The starting design was a 79-residue helical minibinder against a DUF559 domain-containing protein from the Terrabacteria group.

Target sequence: MTPWERKLWHGYLKTYPVRWQRQKPIGRFIVDFYCAKARLVIELDGGGHYSEDARAADLQRTKELEHEGLMVIRFSNLEVDRMFCEVCEQIDRVARQRIG

Starting binder: QKIKLTKKDKKQLKKWMKKIRKYAKKKGVKYKEKDFKKAAKKGYRNMLRYKRASGDDNESVLLGGFIAYVITLLRWANQ

Predicted complex (target, then binder):
């Protein structure tokens, strides 16, 4: 796990009112964080879409996960580092909306 | 495991509870006082666990996470 994944897990998701899992295998992918009840995936990245192949792979990954009925939200490591409260509030808003 | 709050912790929690009330008003988050006190204590313990696990001593980082967590608990209590 990266430092930003550790921060989000230990700082917020580990004790969230609904269960989250880390490094969850879903199909051929391993996602950073997964909430089954919300059918919600969180992925952190370093903002490094530095090739057309990397961007295409990320789009295909999202498409396959969405086909399984999952929503994918992404945050940069910088957002986790600099805007932690806002990241947590957005996660909560999306999760609560999807659970109902 | 419940972390026991020291006298210093309780003083800081009181100060941080004032900040949560201001933030909740700004964001339109309603709450019962019983729920707020429970959430604030739980959030403060969660902050202490994070501090111990990460070694992060930056008050603004710790306060930000505390606010986000307590507000989350309050919103869930309203559902």
């Amino acid at each position: 796990m990266t430092p930003w994944e550790r921060k989000l897990w230990h700082g917020y998701l580990k004790t969230y009112p609904v269960r989250w899992q880390r490094q969850k295998p879903i199909g051929r992918f391993i996602v950073d964080f997964y909430c089954a009840k919300a059918r919600l995936v969180i992925e952190l990245d370093g903002g490094g879409h530095y090739s057309e192949d990397a961007r295409a792979a990320d789009l295909q990954r999202t498409k396959e996960l969405e086909h399984e009925g999952l929503m994918v939200i992404r945050f940069s490591n910088l957002e986790v580092d600099r805007m932690f409260c806002e990241v947590c509030e957005q996660i909560d808003r999306v999760a609560r909306q999807r659970i109902g | 495991q419940k972390i026991k709050l020291t006298k210093k912790d309780k003083k800081q929690l009181k100060k941080w509870m004032k900040k949560i009330r201001k933030y909740a008003k700004k964001k339109g988050v309603k709450y019962k006082e019983k729920d707020f006190k429970k959430a604030a204590k739980k959030g403060y313990r969660n902050m202490l666990r994070y501090k111990r696990a990460s070694g992060d001593d930056n008050e603004s980082v710790l306060l930000g996470g505390f606010i986000a967590y307590v507000i989350t608990l309050l919103r869930w209590a309203n559902q």

All structures and changes in binding described here were computed, not measured.

Helix 3 of the binder supplied most of the interface. Its Trp76 lay among the target's Tyr16, Pro17, Val18, Arg96 and Ile99, hydrogen-bonding to Tyr16 and Asp92, while binder Ala68, Tyr69, Thr72, Leu73 and Arg75 lined the same face. From helix 2, Asn46 reached target Thr15, and Tyr50 rested on target Lys7, His10 and Gly11. From helix 1, Tyr23 hydrogen-bonded to target Glu89.

## Variant 1: G65L and W76A

Change: G65L with W76A, both in helix 3. Predicted verdict: strongly destabilizing for binding. No reliable complex emerged. Alanine lacks the indole ring that gave Trp76 its packing and hydrogen bonds, while leucine added bulk where Gly65 had just grazed target Phe84. Either mutation could have contributed.

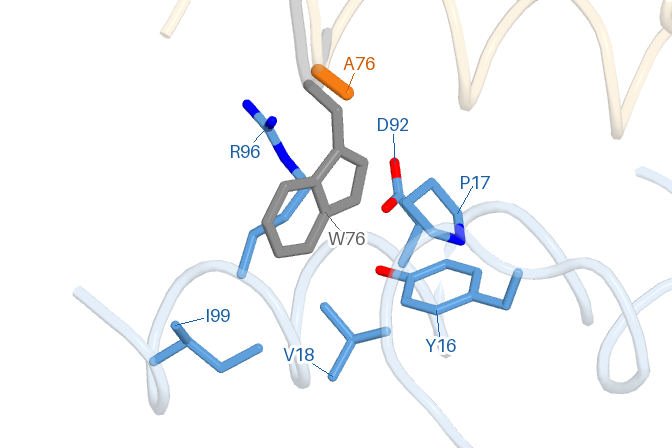
W76A beside target Tyr16, Pro17, Val18, Asp92, Arg96 and Ile99, with the old side chain gray, the new one orange and target residues blue. Only one of the repeated predictions is pictured each time, with dashes for its possible hydrogen bonds; the discussion ignores those that don't recur across predictions.

## Variant 2: R75M

Per the model, R75M probably lowered affinity. Binder Arg75 had lain against target Arg96 despite their like charges. Methionine kept that contact without the repulsion, but binder Tyr69 lost its packing against target Tyr12 and a hydrogen bond to Thr15. The positive charge may have been useful near the target's acidic Glu89 and Asp92.

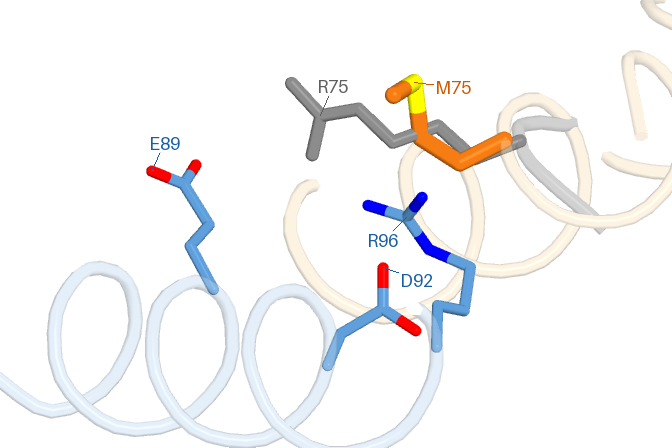
R75M with target Glu89, Asp92 and Arg96.

## Variant 3: W76P

Introducing W76P was predicted to lower binding sharply. The binder could no longer be placed with confidence. Proline removes the indole and also lacks the backbone NH that a helix uses, so lost contacts and a distorted end of helix 3 were both plausible causes.

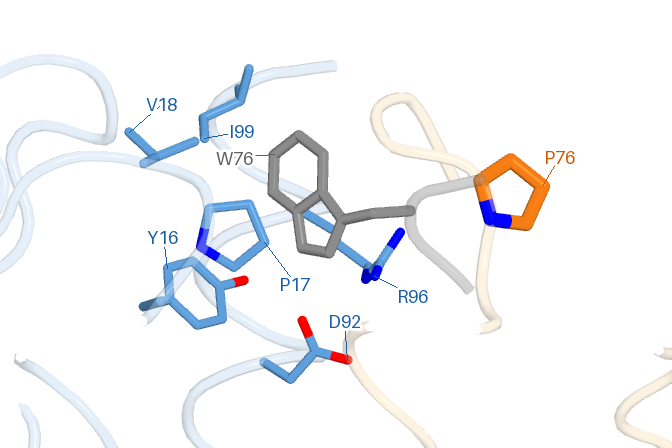
W76P with target Tyr16, Pro17, Val18, Asp92, Arg96 and Ile99.

## Variant 4: Y69W and W76K

With Y69W and W76K, the binder was expected to bind far less avidly. Its placement was too uncertain to read contacts from. Tryptophan at 69 replaced a tyrosine hydrogen-bonded to target Thr15, and flexible, charged lysine at 76 seemed a poor substitute for a broad ring. Their effects could not be separated.

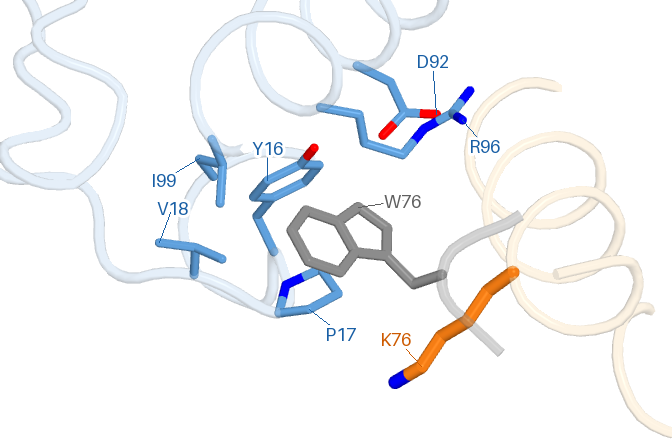
W76K with target Tyr16, Pro17, Val18, Asp92, Arg96 and Ile99.

## Variant 5: R75E

With R75E, the modelled binder held the target far less firmly. Glutamate might have looked a natural partner for target Arg96, yet no dependable pose resulted. Repulsion from target Glu89 and Asp92 would explain why reversing the charge cost more than removing it. The starting design remained the incumbent.

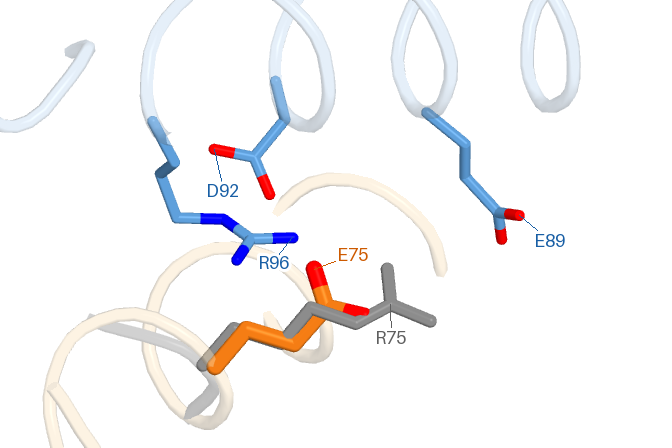
R75E, laid onto the earlier design's pose, with target Glu89, Asp92 and Arg96.

## Variant 6: S54E and G64A

Change: S54E with G64A. Predicted verdict: stabilizing for binding. Ser54 in helix 2 had made no lasting contact, whereas glutamate lay against target Arg6 and formed a salt bridge with it. Ala64 only brushed target Phe84 and Cys85, though alanine may have steadied helix 3 better than glycine. Neither was tested alone, and both were carried into the new incumbent.

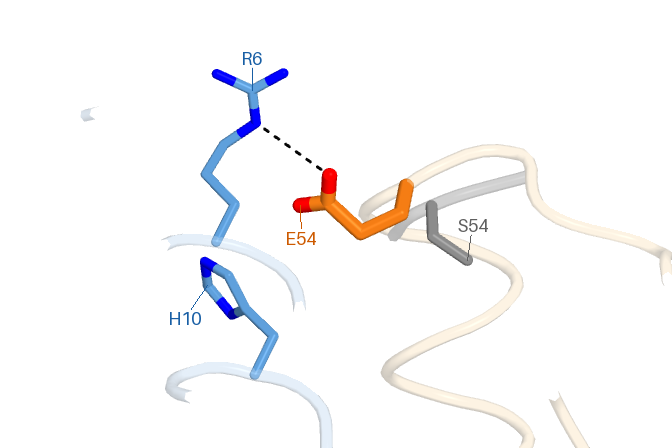
S54E with target Arg6 and His10.

## Variant 7: I67V

Per the model, I67V probably did little to affinity. Both side chains rested on target Cys85 from helix 3, so isoleucine's extra carbon appeared dispensable. The incumbent kept Ile67.

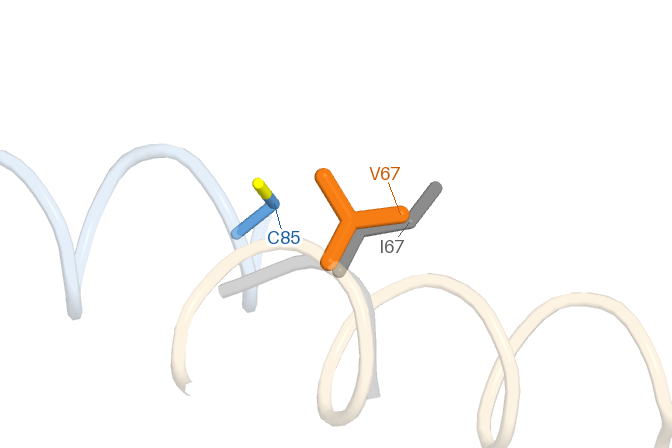
I67V with target Cys85.

## Variant 8: E54P

Introducing E54P lowered predicted binding. The salt bridge and packing with target Arg6 gave way to a backbone hydrogen bond. Binder Tyr50 also lost touch with target Gly11, and binder Tyr69 with the backbone of target Thr15. The missing charge, perhaps with strain in helix 2, apparently outweighed a new salt bridge between binder Arg75 and target Glu89. Glu54 stayed.

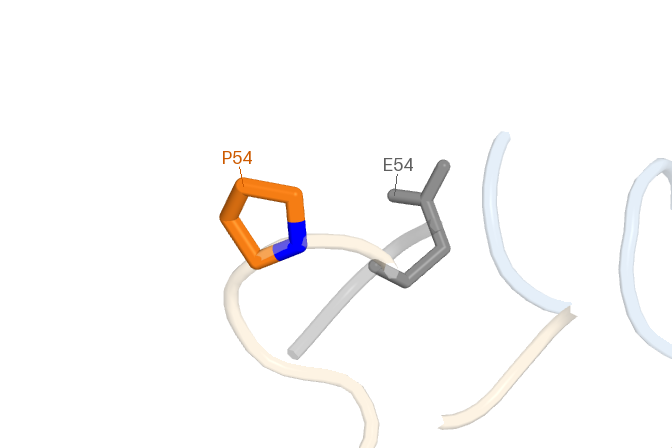
E54P, with the old binder laid onto the new pose and no target residue near enough to draw.

## Variant 9: W76K

With W76K alone, the binder was expected to bind far less avidly than the incumbent. No trustworthy bound arrangement was found. Lysine presumably could neither cover the largely nonpolar patch around target Pro17, Val18 and Ile99 nor reproduce tryptophan's hydrogen bonds.

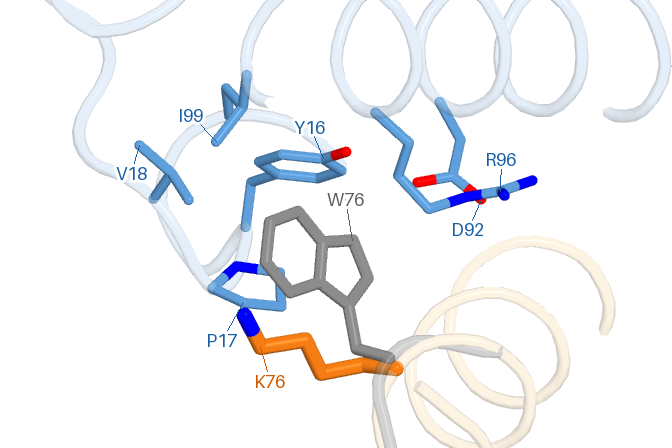
W76K among target Tyr16, Pro17, Val18, Asp92, Arg96 and Ile99.

## Variant 10: R21K

With R21K, the modelled binder held the target about as firmly. This helix 1 position made no persistent target contact with either residue, and its charge was conserved. The mutation was not kept.

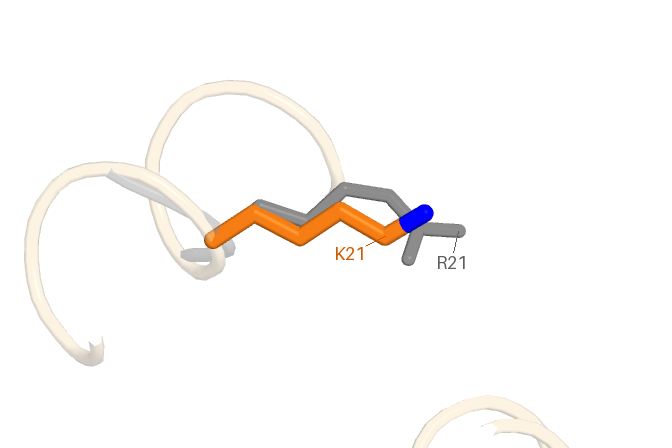
R21K, with no target residue close enough to show.

## Variant 11: Y69R and R75K

Change: Y69R with R75K. Predicted verdict: roughly neutral for binding. Arg69 kept a hydrogen bond to target Thr15, lost the one to its backbone, and leaned on target Tyr12 instead of Thr15. Lys75 sat against target Arg96 as arginine had. This fitted a preference for positive charge at 75, although opposing effects could have cancelled. The incumbent stood.

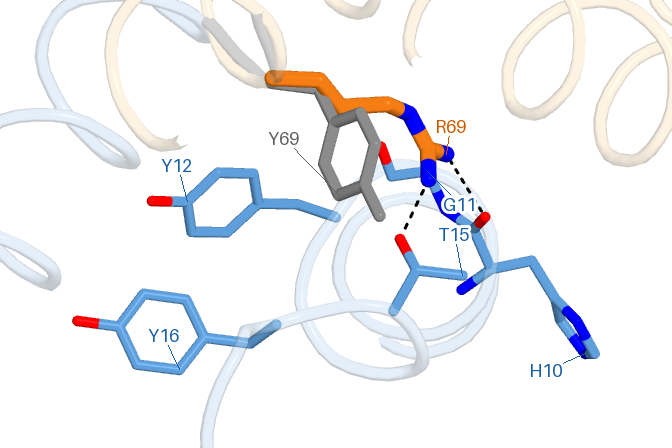
Y69R with target His10, Gly11, Tyr12, Thr15 and Tyr16.

## Variant 12: Y69N

Per the model, Y69N probably boosted affinity. Asparagine gave up tyrosine's packing against target Thr15 but still hydrogen-bonded to that residue, and its backbone partner became target Gly11. Binder Arg75 also gained a salt bridge with target Glu89. A compact amide may have fitted this polar spot better and let helix 3 settle. This variant became the incumbent.

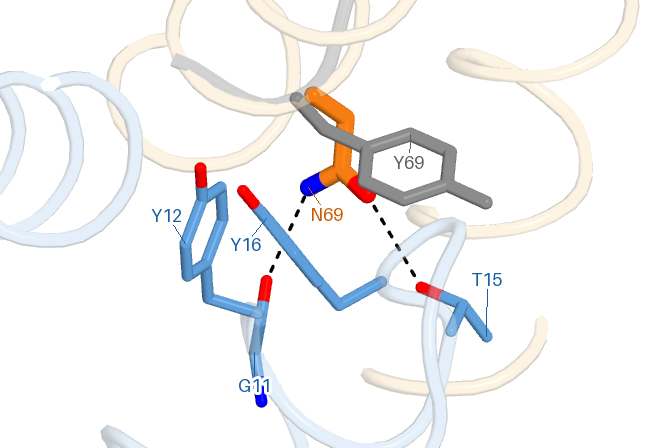
Y69N with target Gly11, Tyr12, Thr15 and Tyr16.

## Variant 13: N46T and R75Q

Introducing N46T and R75Q was predicted to lower binding. Thr46 still hydrogen-bonded to target Thr15 but no longer packed against it, and binder Asn69 lost its own bond there. Neutral Gln75 stayed against target Arg96 without the salt bridge to Glu89. Charge loss fitted the earlier results at 75, but either mutation could have contributed, and neither was kept.

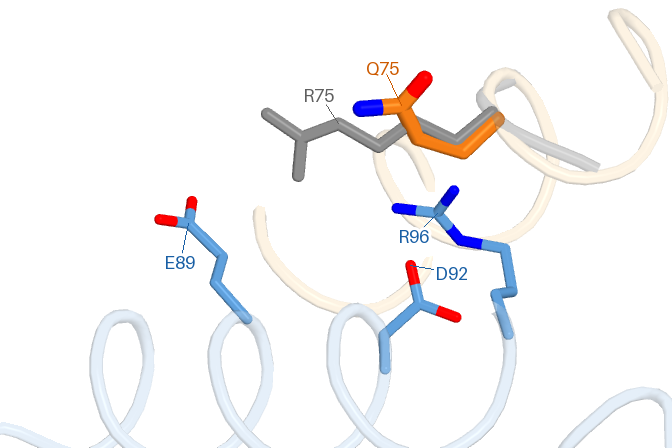
R75Q with target Glu89, Asp92 and Arg96.

## Variant 14: N46I and A68Q

With N46I and A68Q, the binder was expected to bind much less avidly. Nonpolar Ile46 touched target Thr15 without a hydrogen bond, and binder Asn69 lost its bond to Thr15 too. Gln68 met target Tyr12, Cys85 and Cys88 as alanine had, but binder Ile67 came away from Cys85. Crowding at 68, lost polar contacts or both may have been responsible.

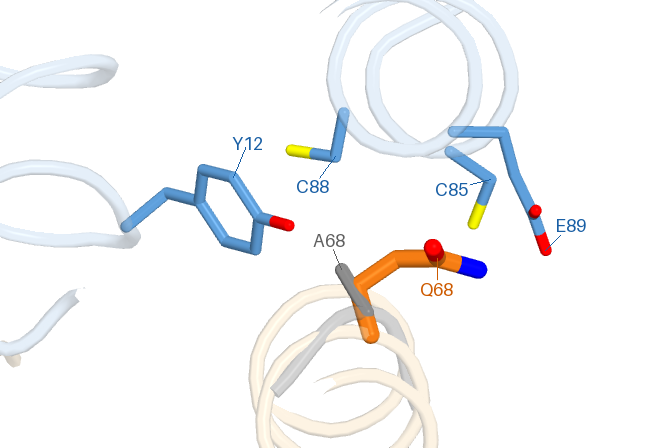
A68Q with target Tyr12, Cys85, Cys88 and Glu89.

## Variant 15: G65L and W76K

With G65L and W76K, the modelled binder held the target less firmly. Of tryptophan's target contacts, Lys76 retained only Pro17. Leu65 pressed against target Gly11 and Phe84, and binder Ala68 shifted from target Cys85 to Phe84. The loss was milder than with W76K alone, perhaps through leucine's added packing, though the incumbent had also acquired Asn69 since then.

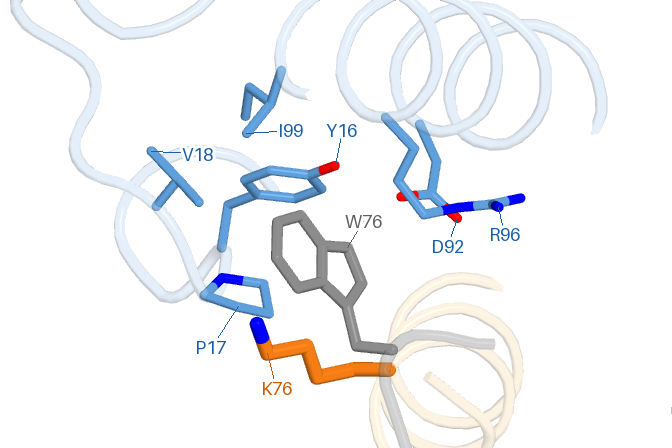
W76K beside target Tyr16, Pro17, Val18, Asp92, Arg96 and Ile99.

## Variant 16: A53L

Change: A53L, in helix 2. Predicted verdict: about neutral for binding. Leucine rested on target His10, which alanine had only skimmed, but neighbouring binder Glu54 lost its packing against target Arg6. The changes may have offset each other, and the incumbent was retained.

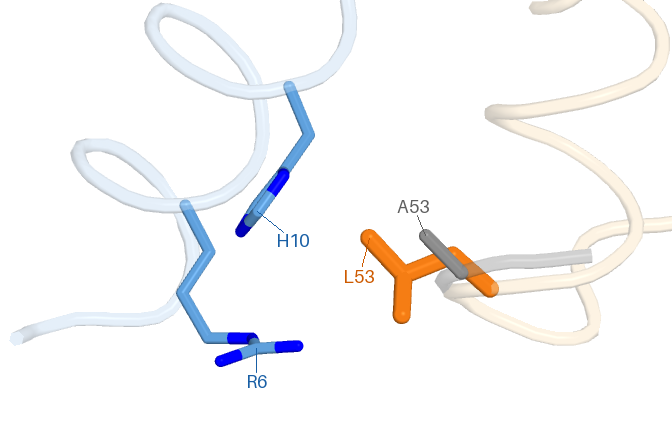
A53L with target Arg6 and His10.

## The final design

The best design overall was variant 12, carrying S54E, G64A and Y69N. Its predicted binding was far better than that of the start, and its interface was modelled with confidence.

Final binder: QKIKLTKKDKKQLKKWMKKIRKYAKKKGVKYKEKDFKKAAKKGYRNMLRYKRAEGDDNESVLLAGFIANVITLLRWANQ

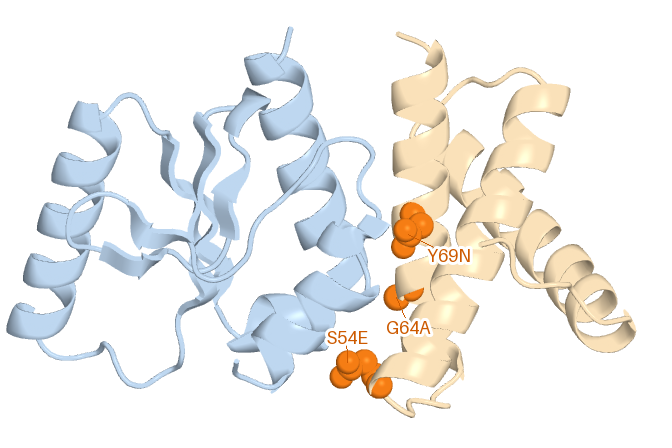
The whole final complex, with the target pale blue, the binder pale orange and side chains that differ from the start as orange spheres.

## What the target wanted

The predictions favored a helix anchored by tryptophan at 76, covering the patch around target Pro17 and hydrogen-bonding to Tyr16 and Asp92. They also favored a positive side chain at 75 near target Glu89, and a small polar amide at 69 for target Gly11 and Thr15. Glutamate at 54 suited target Arg6. Alanine at 64 and 68 and asparagine at 46 were supported only by paired mutations, while binder Tyr23, Tyr50 and Thr72 made contacts but were never varied.

The predictions argued against replacing Trp76, neutralizing or reversing the charge at 75, and placing proline at 54 or 76. Combining a bulkier residue at 68 with a nonpolar one at 46 was also costly. The mutations tried at 21, 53 and 67 were tolerated but offered no predicted gain.